# Side-chain changes in a minibinder against a bacterial four helix bundle protein

Our target was a bacterial four helix bundle protein: MEKTLKLGDKEYRLHSSLFTIIDYRNVFSTELFSDIKKLEKTKIKKESDLSTAIDTIFRIIYILQRPFNKQSYNDFLMSLDFSILSNHSELENLTNTIGEMLGTFQKGDSPKHPSKSK

The starting minibinder had this sequence: SPEEAEERKENAFPFSPKRIFRKWYLILFAAGLLIRLEALGSEEERQRIYDSITPAQQEMYDSVKAIYLALKQ

The predicted pose of the binder on its target:
Amino acid sequence: MEKTLKLGDKEYRLHSSLFTIIDYRNVFSTELFSDIKKLEKTKIKKESDLSTAIDTIFRIIYILQRPFNKQSYNDFLMSLDFSILSNHSELENLTNTIGEMLGTFQKGDSPKHPSKSK
Amino acid sequence: SPEEAEERKENAFPFSPKRIFRKWYLILFAAGLLIRLEALGSEEERQRIYDSITPAQQEMYDSVKAIYLALKQ
């Protein structure tokens, strides 16, 4: 799946596929869905909980755009305009876009073509 | 095979996309709200805005604000 996401003045092309899962592991040395599961279970009570949650959120955005711009994760973070945190419509668009792109992995068990197993 | 598809379904730990994306939104919303409210000069207006948001938004905001205040010490 491919989408475009605008964050502040920058526009990002996003791609999600099985490659996304492999690329995430190779870049971050952790598993995408394990990190998502940890985020779901974590309550935000201390600074390390908050920083870990924010890191996971931006790792996912980074890995989705990485096929089109292979800057380092740190360079990606330094390029972000944090004014996006003050813009409710951009936050809503961000979360909806990422939700739709990751939701393809939840739908992947339904009418996948049987001939692909050939 | 149907057996493999069924097993994969059962073995795929179901993360809840609605809960995860709601949590992402709430975390980012709370951070952005903290920035907004700290820029206001009126406690009355801060309280009015806080009272106008959902209980889930309030809960996350309170957690993020508590962390922020602890970091200032």

All structures here came from models, and the effects on binding were predicted from those structures, not measured.

## A31S

We begin in binder helix 2, where A31 had no steady contact with the target. A31S was predicted to be binding-neutral, so the starting design remained the parent. The serine only grazed the target's L50 and I54, probably too lightly to matter.

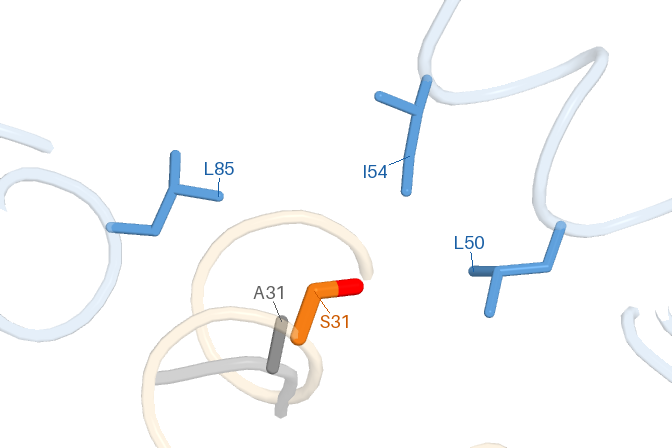
A31S beside target L50, I54 and L85, with the old side chain gray, the new one orange and target residues blue. These views use one predicted model apiece and draw its polar contacts as dashes; the text counts only contacts that most of the models share.

## I20Y

I20, also in binder helix 2, rested against the target's I36 and E40. With I20Y built in, the target was expected to find an essentially unchanged partner, and the parent stayed. The binder shifted, but tyrosine met the same residues, suggesting that one bulky side chain served about as well as another.

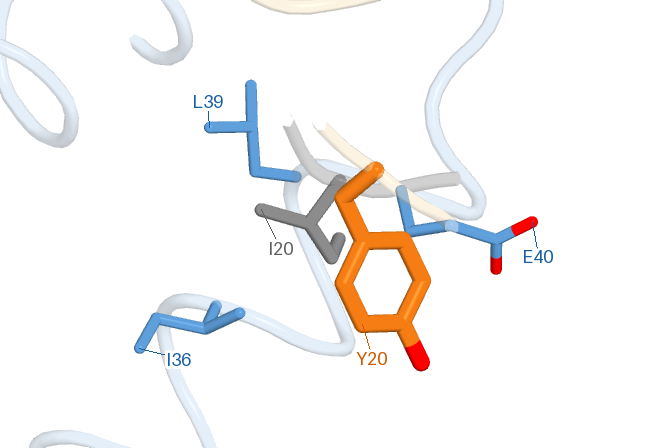
I20Y with target I36, L39 and E40.

## F21A

Consider F21A, which removed a helix 2 ring that lay against the target's I98 and G99. It improved predicted binding greatly, and this mutant became the parent.

Alanine just brushed the target's T95 and G99, while binder P17 gained contact with target G103. A glycine leaves a flat patch on a helix, where another helix can approach closely. The ring may have been propping the two apart.

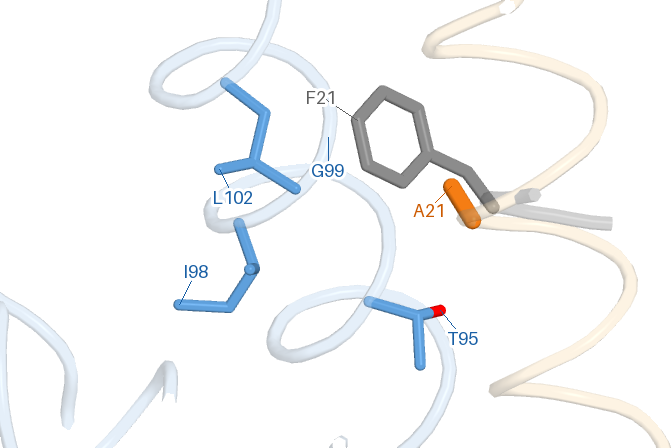
F21A with target T95, I98, G99 and L102.

## I67E

Over in binder helix 4, I67 lay along the target's I44, K45 and K46 loop and reached E47 and L50. I67E was a predicted loss for binding and was not kept.

Glutamate sat farther along the target, touching E47 through L50 and hydrogen bonding to the backbone of S48, D49 and L50. Those bonds apparently did not repay the lost nonpolar contact with the loop.

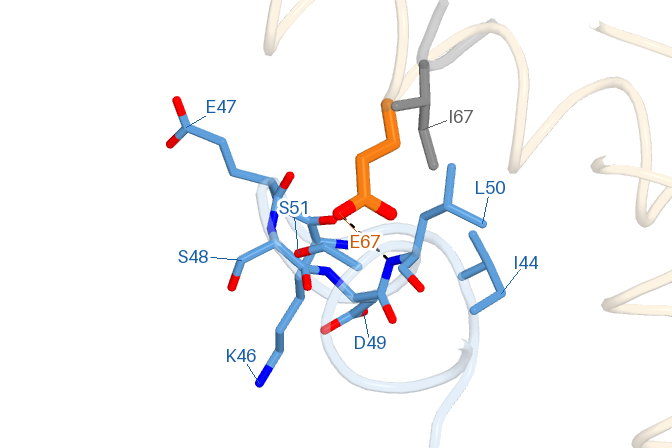
I67E with target I44, K46, E47, S48, D49, L50 and S51.

## I20S

In the F21A parent, binder I20 leaned on the target's L39 and E40. Given I20S, the target was predicted to find a far tighter partner, and the change was carried forward.

Serine hydrogen bonded to target E40, as did binder W24, although binder R19 lost its salt bridge to that residue. The backbone of binder A21 also bonded to target T95. Since tyrosine's hydroxyl had brought no benefit earlier, the likely advantage was being small as well as polar.

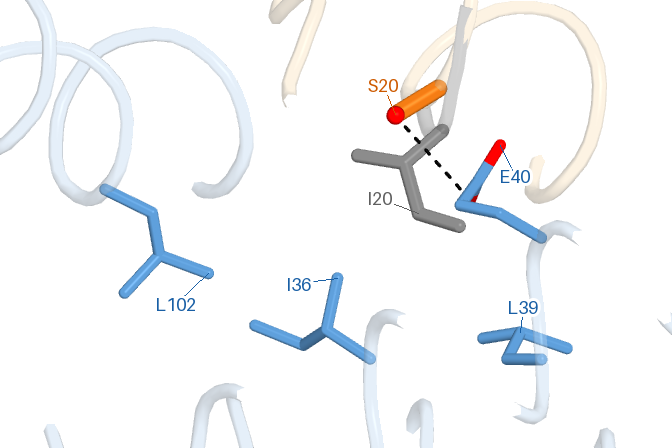
I20S with target I36, L39, E40 and L102.

## I67W

Now take I67W, replacing the isoleucine that followed the target from I44 to E47. Modelled binding became much worse, and the parent stood.

Tryptophan touched target L50 and bonded to the S48 backbone, but left the isoleucine's site. Binder I27 and L71 lost contacts too. The ring was probably too large to nestle against the loop.

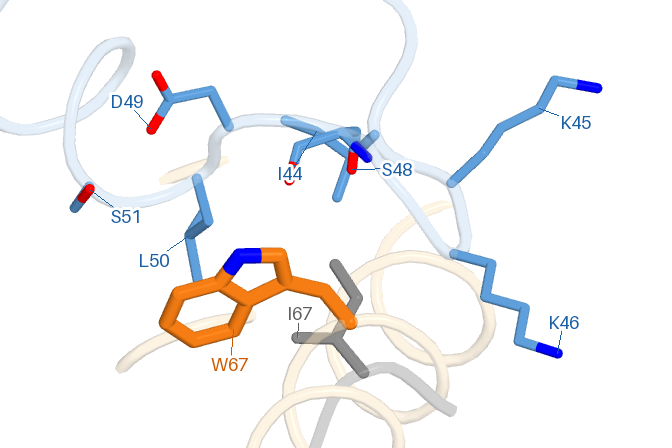
I67W with target I44, K45, K46, S48, D49, L50 and S51.

## I27F

I27, in binder helix 2, fitted among the target's I44, A53 and I57. I27F was a large loss for predicted binding and was dropped. The mutant could not be placed reliably on the target, so there were no new contacts to interpret. One possibility is that the site had no room for a rigid ring.

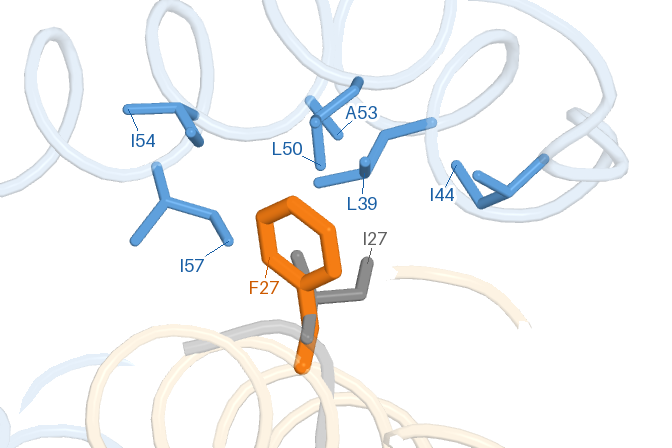
I27F with target L39, I44, L50, A53, I54 and I57.

## E7D/F15V

Binder E7, in helix 1, only skimmed target K116, whereas F15, in the following loop, covered the target's I36, L102, G103 and Q106. With E7D/F15V, the target was expected to find a looser partner, so neither change was kept.

D7 made no steady contact. V15 held on to target I36 and made a backbone hydrogen bond with Q106, but no longer reached L102 or G103. Losing the ring's reach is a plausible cause, though the changes were not tested separately.

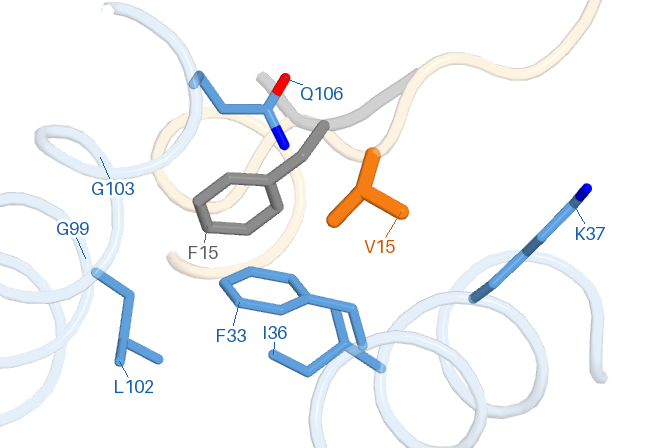
F15V with target F33, I36, K37, G99, L102, G103 and Q106.

## I67K

Consider I67K, another replacement for the helix 4 residue lying along target I44 to E47. It worsened computed binding sharply and was set aside.

Yet lysine kept those contacts, added target L50 and hydrogen bonded to the K46 backbone. The contacts do not explain this result, although a positive charge near the target's K45 and K46 may have been costly.

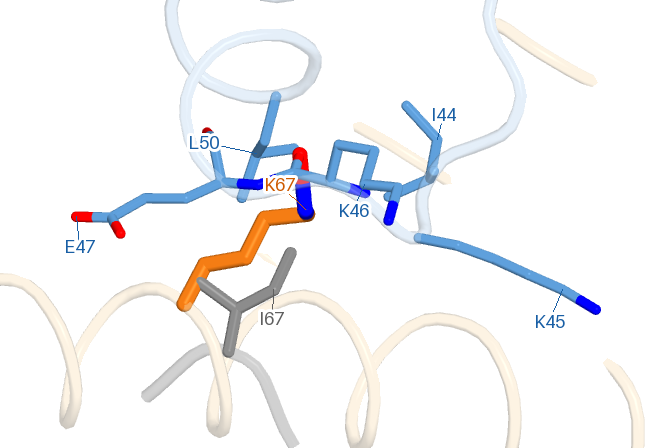
I67K with target I44, K45, K46, E47 and L50.

## K23M/L28E

In binder helix 2, K23 hydrogen bonded to the target backbone at L39, E40 and T42, and L28 sat against the target's I57, L85 and L91. K23M/L28E was a heavy predicted loss, leaving the parent in place.

The binder adopted a different pose, with M23 on the target's L77, M78 and F82, and E28 near the like charge of target E47. Methionine cannot donate lysine's hydrogen bonds, and glutamate suits a greasy patch poorly, so either could have upset the original arrangement.

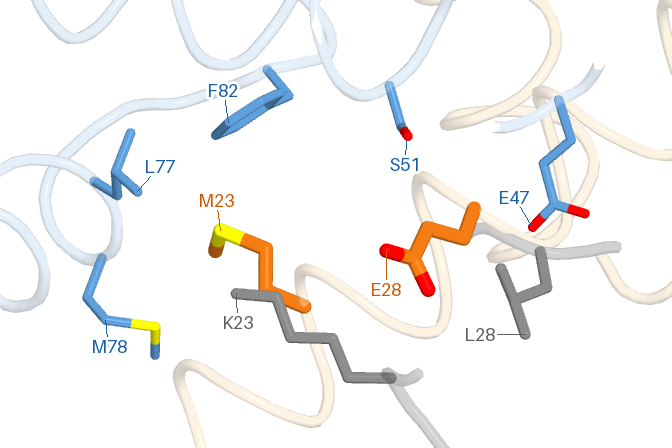
K23M/L28E, with the old binder overlaid on the new pose, beside target E47, S51, L77, M78 and F82.

## N11S

Back in binder helix 1, N11 made no lasting contact with the target. With N11S in place, the target was predicted to find much the same partner, and the parent was retained. Serine made no lasting contact either, which presumably explains the indifference.

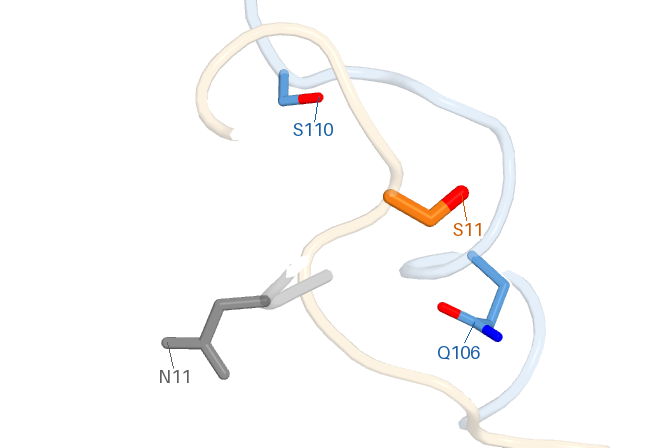
N11S, with the old binder overlaid on the new pose, beside target Q106 and S110.

## A21Q/I27M

Take A21Q/I27M, both in helix 2. Binder A21 touched target T95 and bonded to it through its backbone, while I27 met the target's I44, A53 and I57. The pair made predicted binding far worse and was discarded.

No trustworthy pose emerged. Glutamine may have restored unwelcome bulk at 21, or methionine may have fitted less well than branched isoleucine, but this mutant could not tell us which.

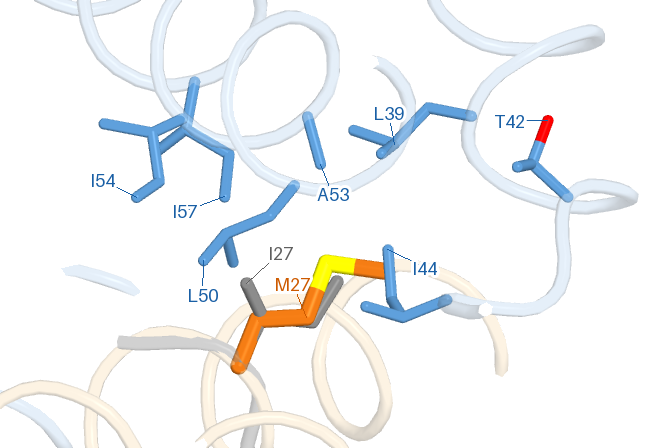
I27M with target L39, T42, I44, L50, A53, I54 and I57.

## P14G/A31V

P14, in the binder loop, had no steady target contact, and A31 in helix 2 only grazed target I54. P14G/A31V was a gain for predicted binding, and both changes joined F21A and I20S in the parent.

G14 also lacked steady contact, but V31 reached target L85. Binder W24 gained the target's I36 and G99 while losing L102 and its bond to E40. Valine may have supplied nonpolar surface that alanine and serine lacked, or glycine may have relaxed the loop. The credit belongs to the pair.

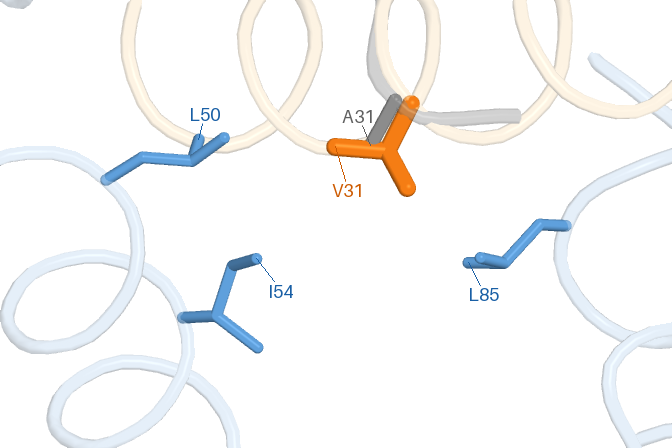
A31V with target L50, I54 and L85.

## E10M/I27E

Binder E10, in helix 1, had no regular partner on the target, while I27 still sat among the target's I44, A53 and I57. Given E10M/I27E, the target was expected to find a far looser partner, and the parent stayed.

M10 made no steady contact, and E27 kept only target I44. Nearby, binder K23 and W24 lost contacts as well. A charge in a hydrophobic site seems the likelier culprit, though it was not tested alone.

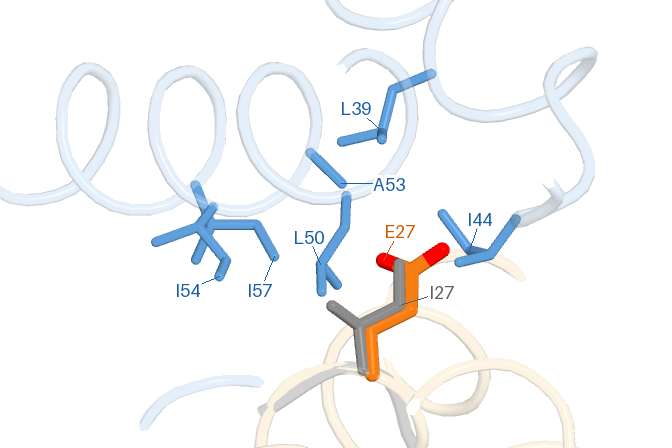
I27E with target L39, I44, L50, A53, I54 and I57.

## I35M/L71V

Consider I35M/L71V. Binder I35, in helix 2, lightly brushed the target's F82 and L85, and L71, in helix 4, rested on target E47. The pair left modelled binding about where it was and was not adopted.

M35 settled against target F82, and V71 still met E47. These peripheral positions seemed to tolerate modest nonpolar swaps.

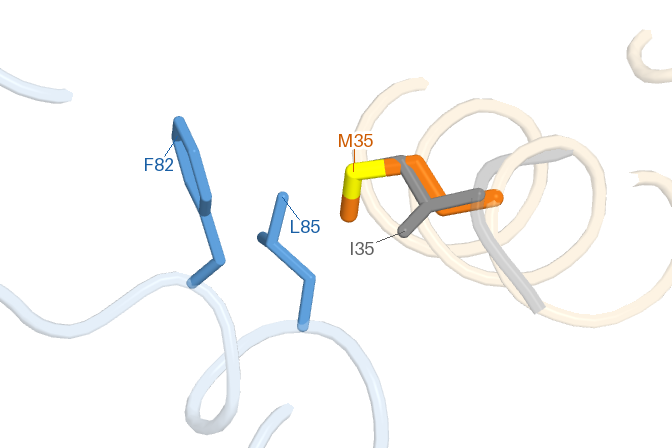
I35M with target F82 and L85.

## L28Q/L71K

Binder L28 lay against the target's I57, L85 and L91, and binder L71 against target E47. L28Q/L71K was a large predicted loss for binding and was not kept.

Q28 kept the same neighbours, and K71 even formed a salt bridge with E47, while binder A21 and W24 lost contact with target T95. Burying a polar amide among hydrocarbons may have cost more than the salt bridge returned, although neither change was isolated.

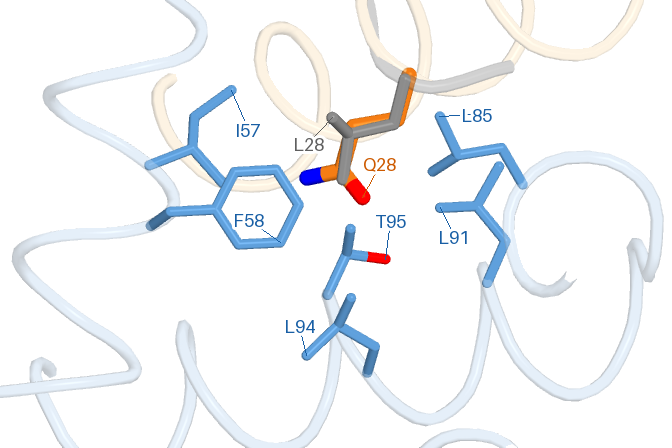
L28Q with target I57, F58, L85, L91, L94 and T95.

## P14G/I20S/F21A/A31V

The best design carried these four changes, and its predicted binding was far better than the start's, with a confidently modelled interface: SPEEAEERKENAFGFSPKRSARKWYLILFAVGLLIRLEALGSEEERQRIYDSITPAQQEMYDSVKAIYLALKQ

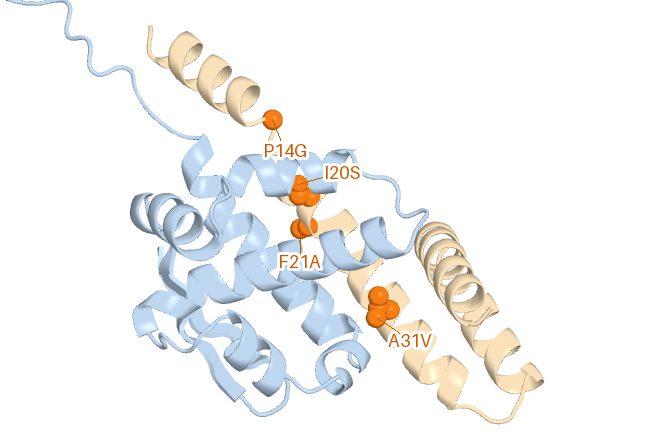
The whole final complex, with the target pale blue, the binder pale orange and side chains that differ from the start as orange spheres.

So what did this target want? The predictions favored a hydrophobic face on binder helix 2. There, W24 spanned the target from I36 and L39 across I57 and I60 to T95, I98 and G99, though it was never varied. Beside it, the favored residues were isoleucine at 27, facing target I44, A53 and I57, and leucine at 28, facing I57, L85 and L91.

Around that core, they favored small binder residues: alanine at 21, opposite target T95, and serine at 20, bonding to target E40. Valine at 31 helped in company with glycine at 14. The best design also kept K23 bonded to the target backbone, the F15 ring spread over target F33, I36, L102 and G103, and I67 along the target's I44 to K46 loop.

The predictions argued against bulk at binder positions 20 and 21, a ring at 27, and a charge or large ring at 67. With less certainty, because the changes came in pairs, they also argued against polar side chains at 27 and 28, and against giving up F15 or K23.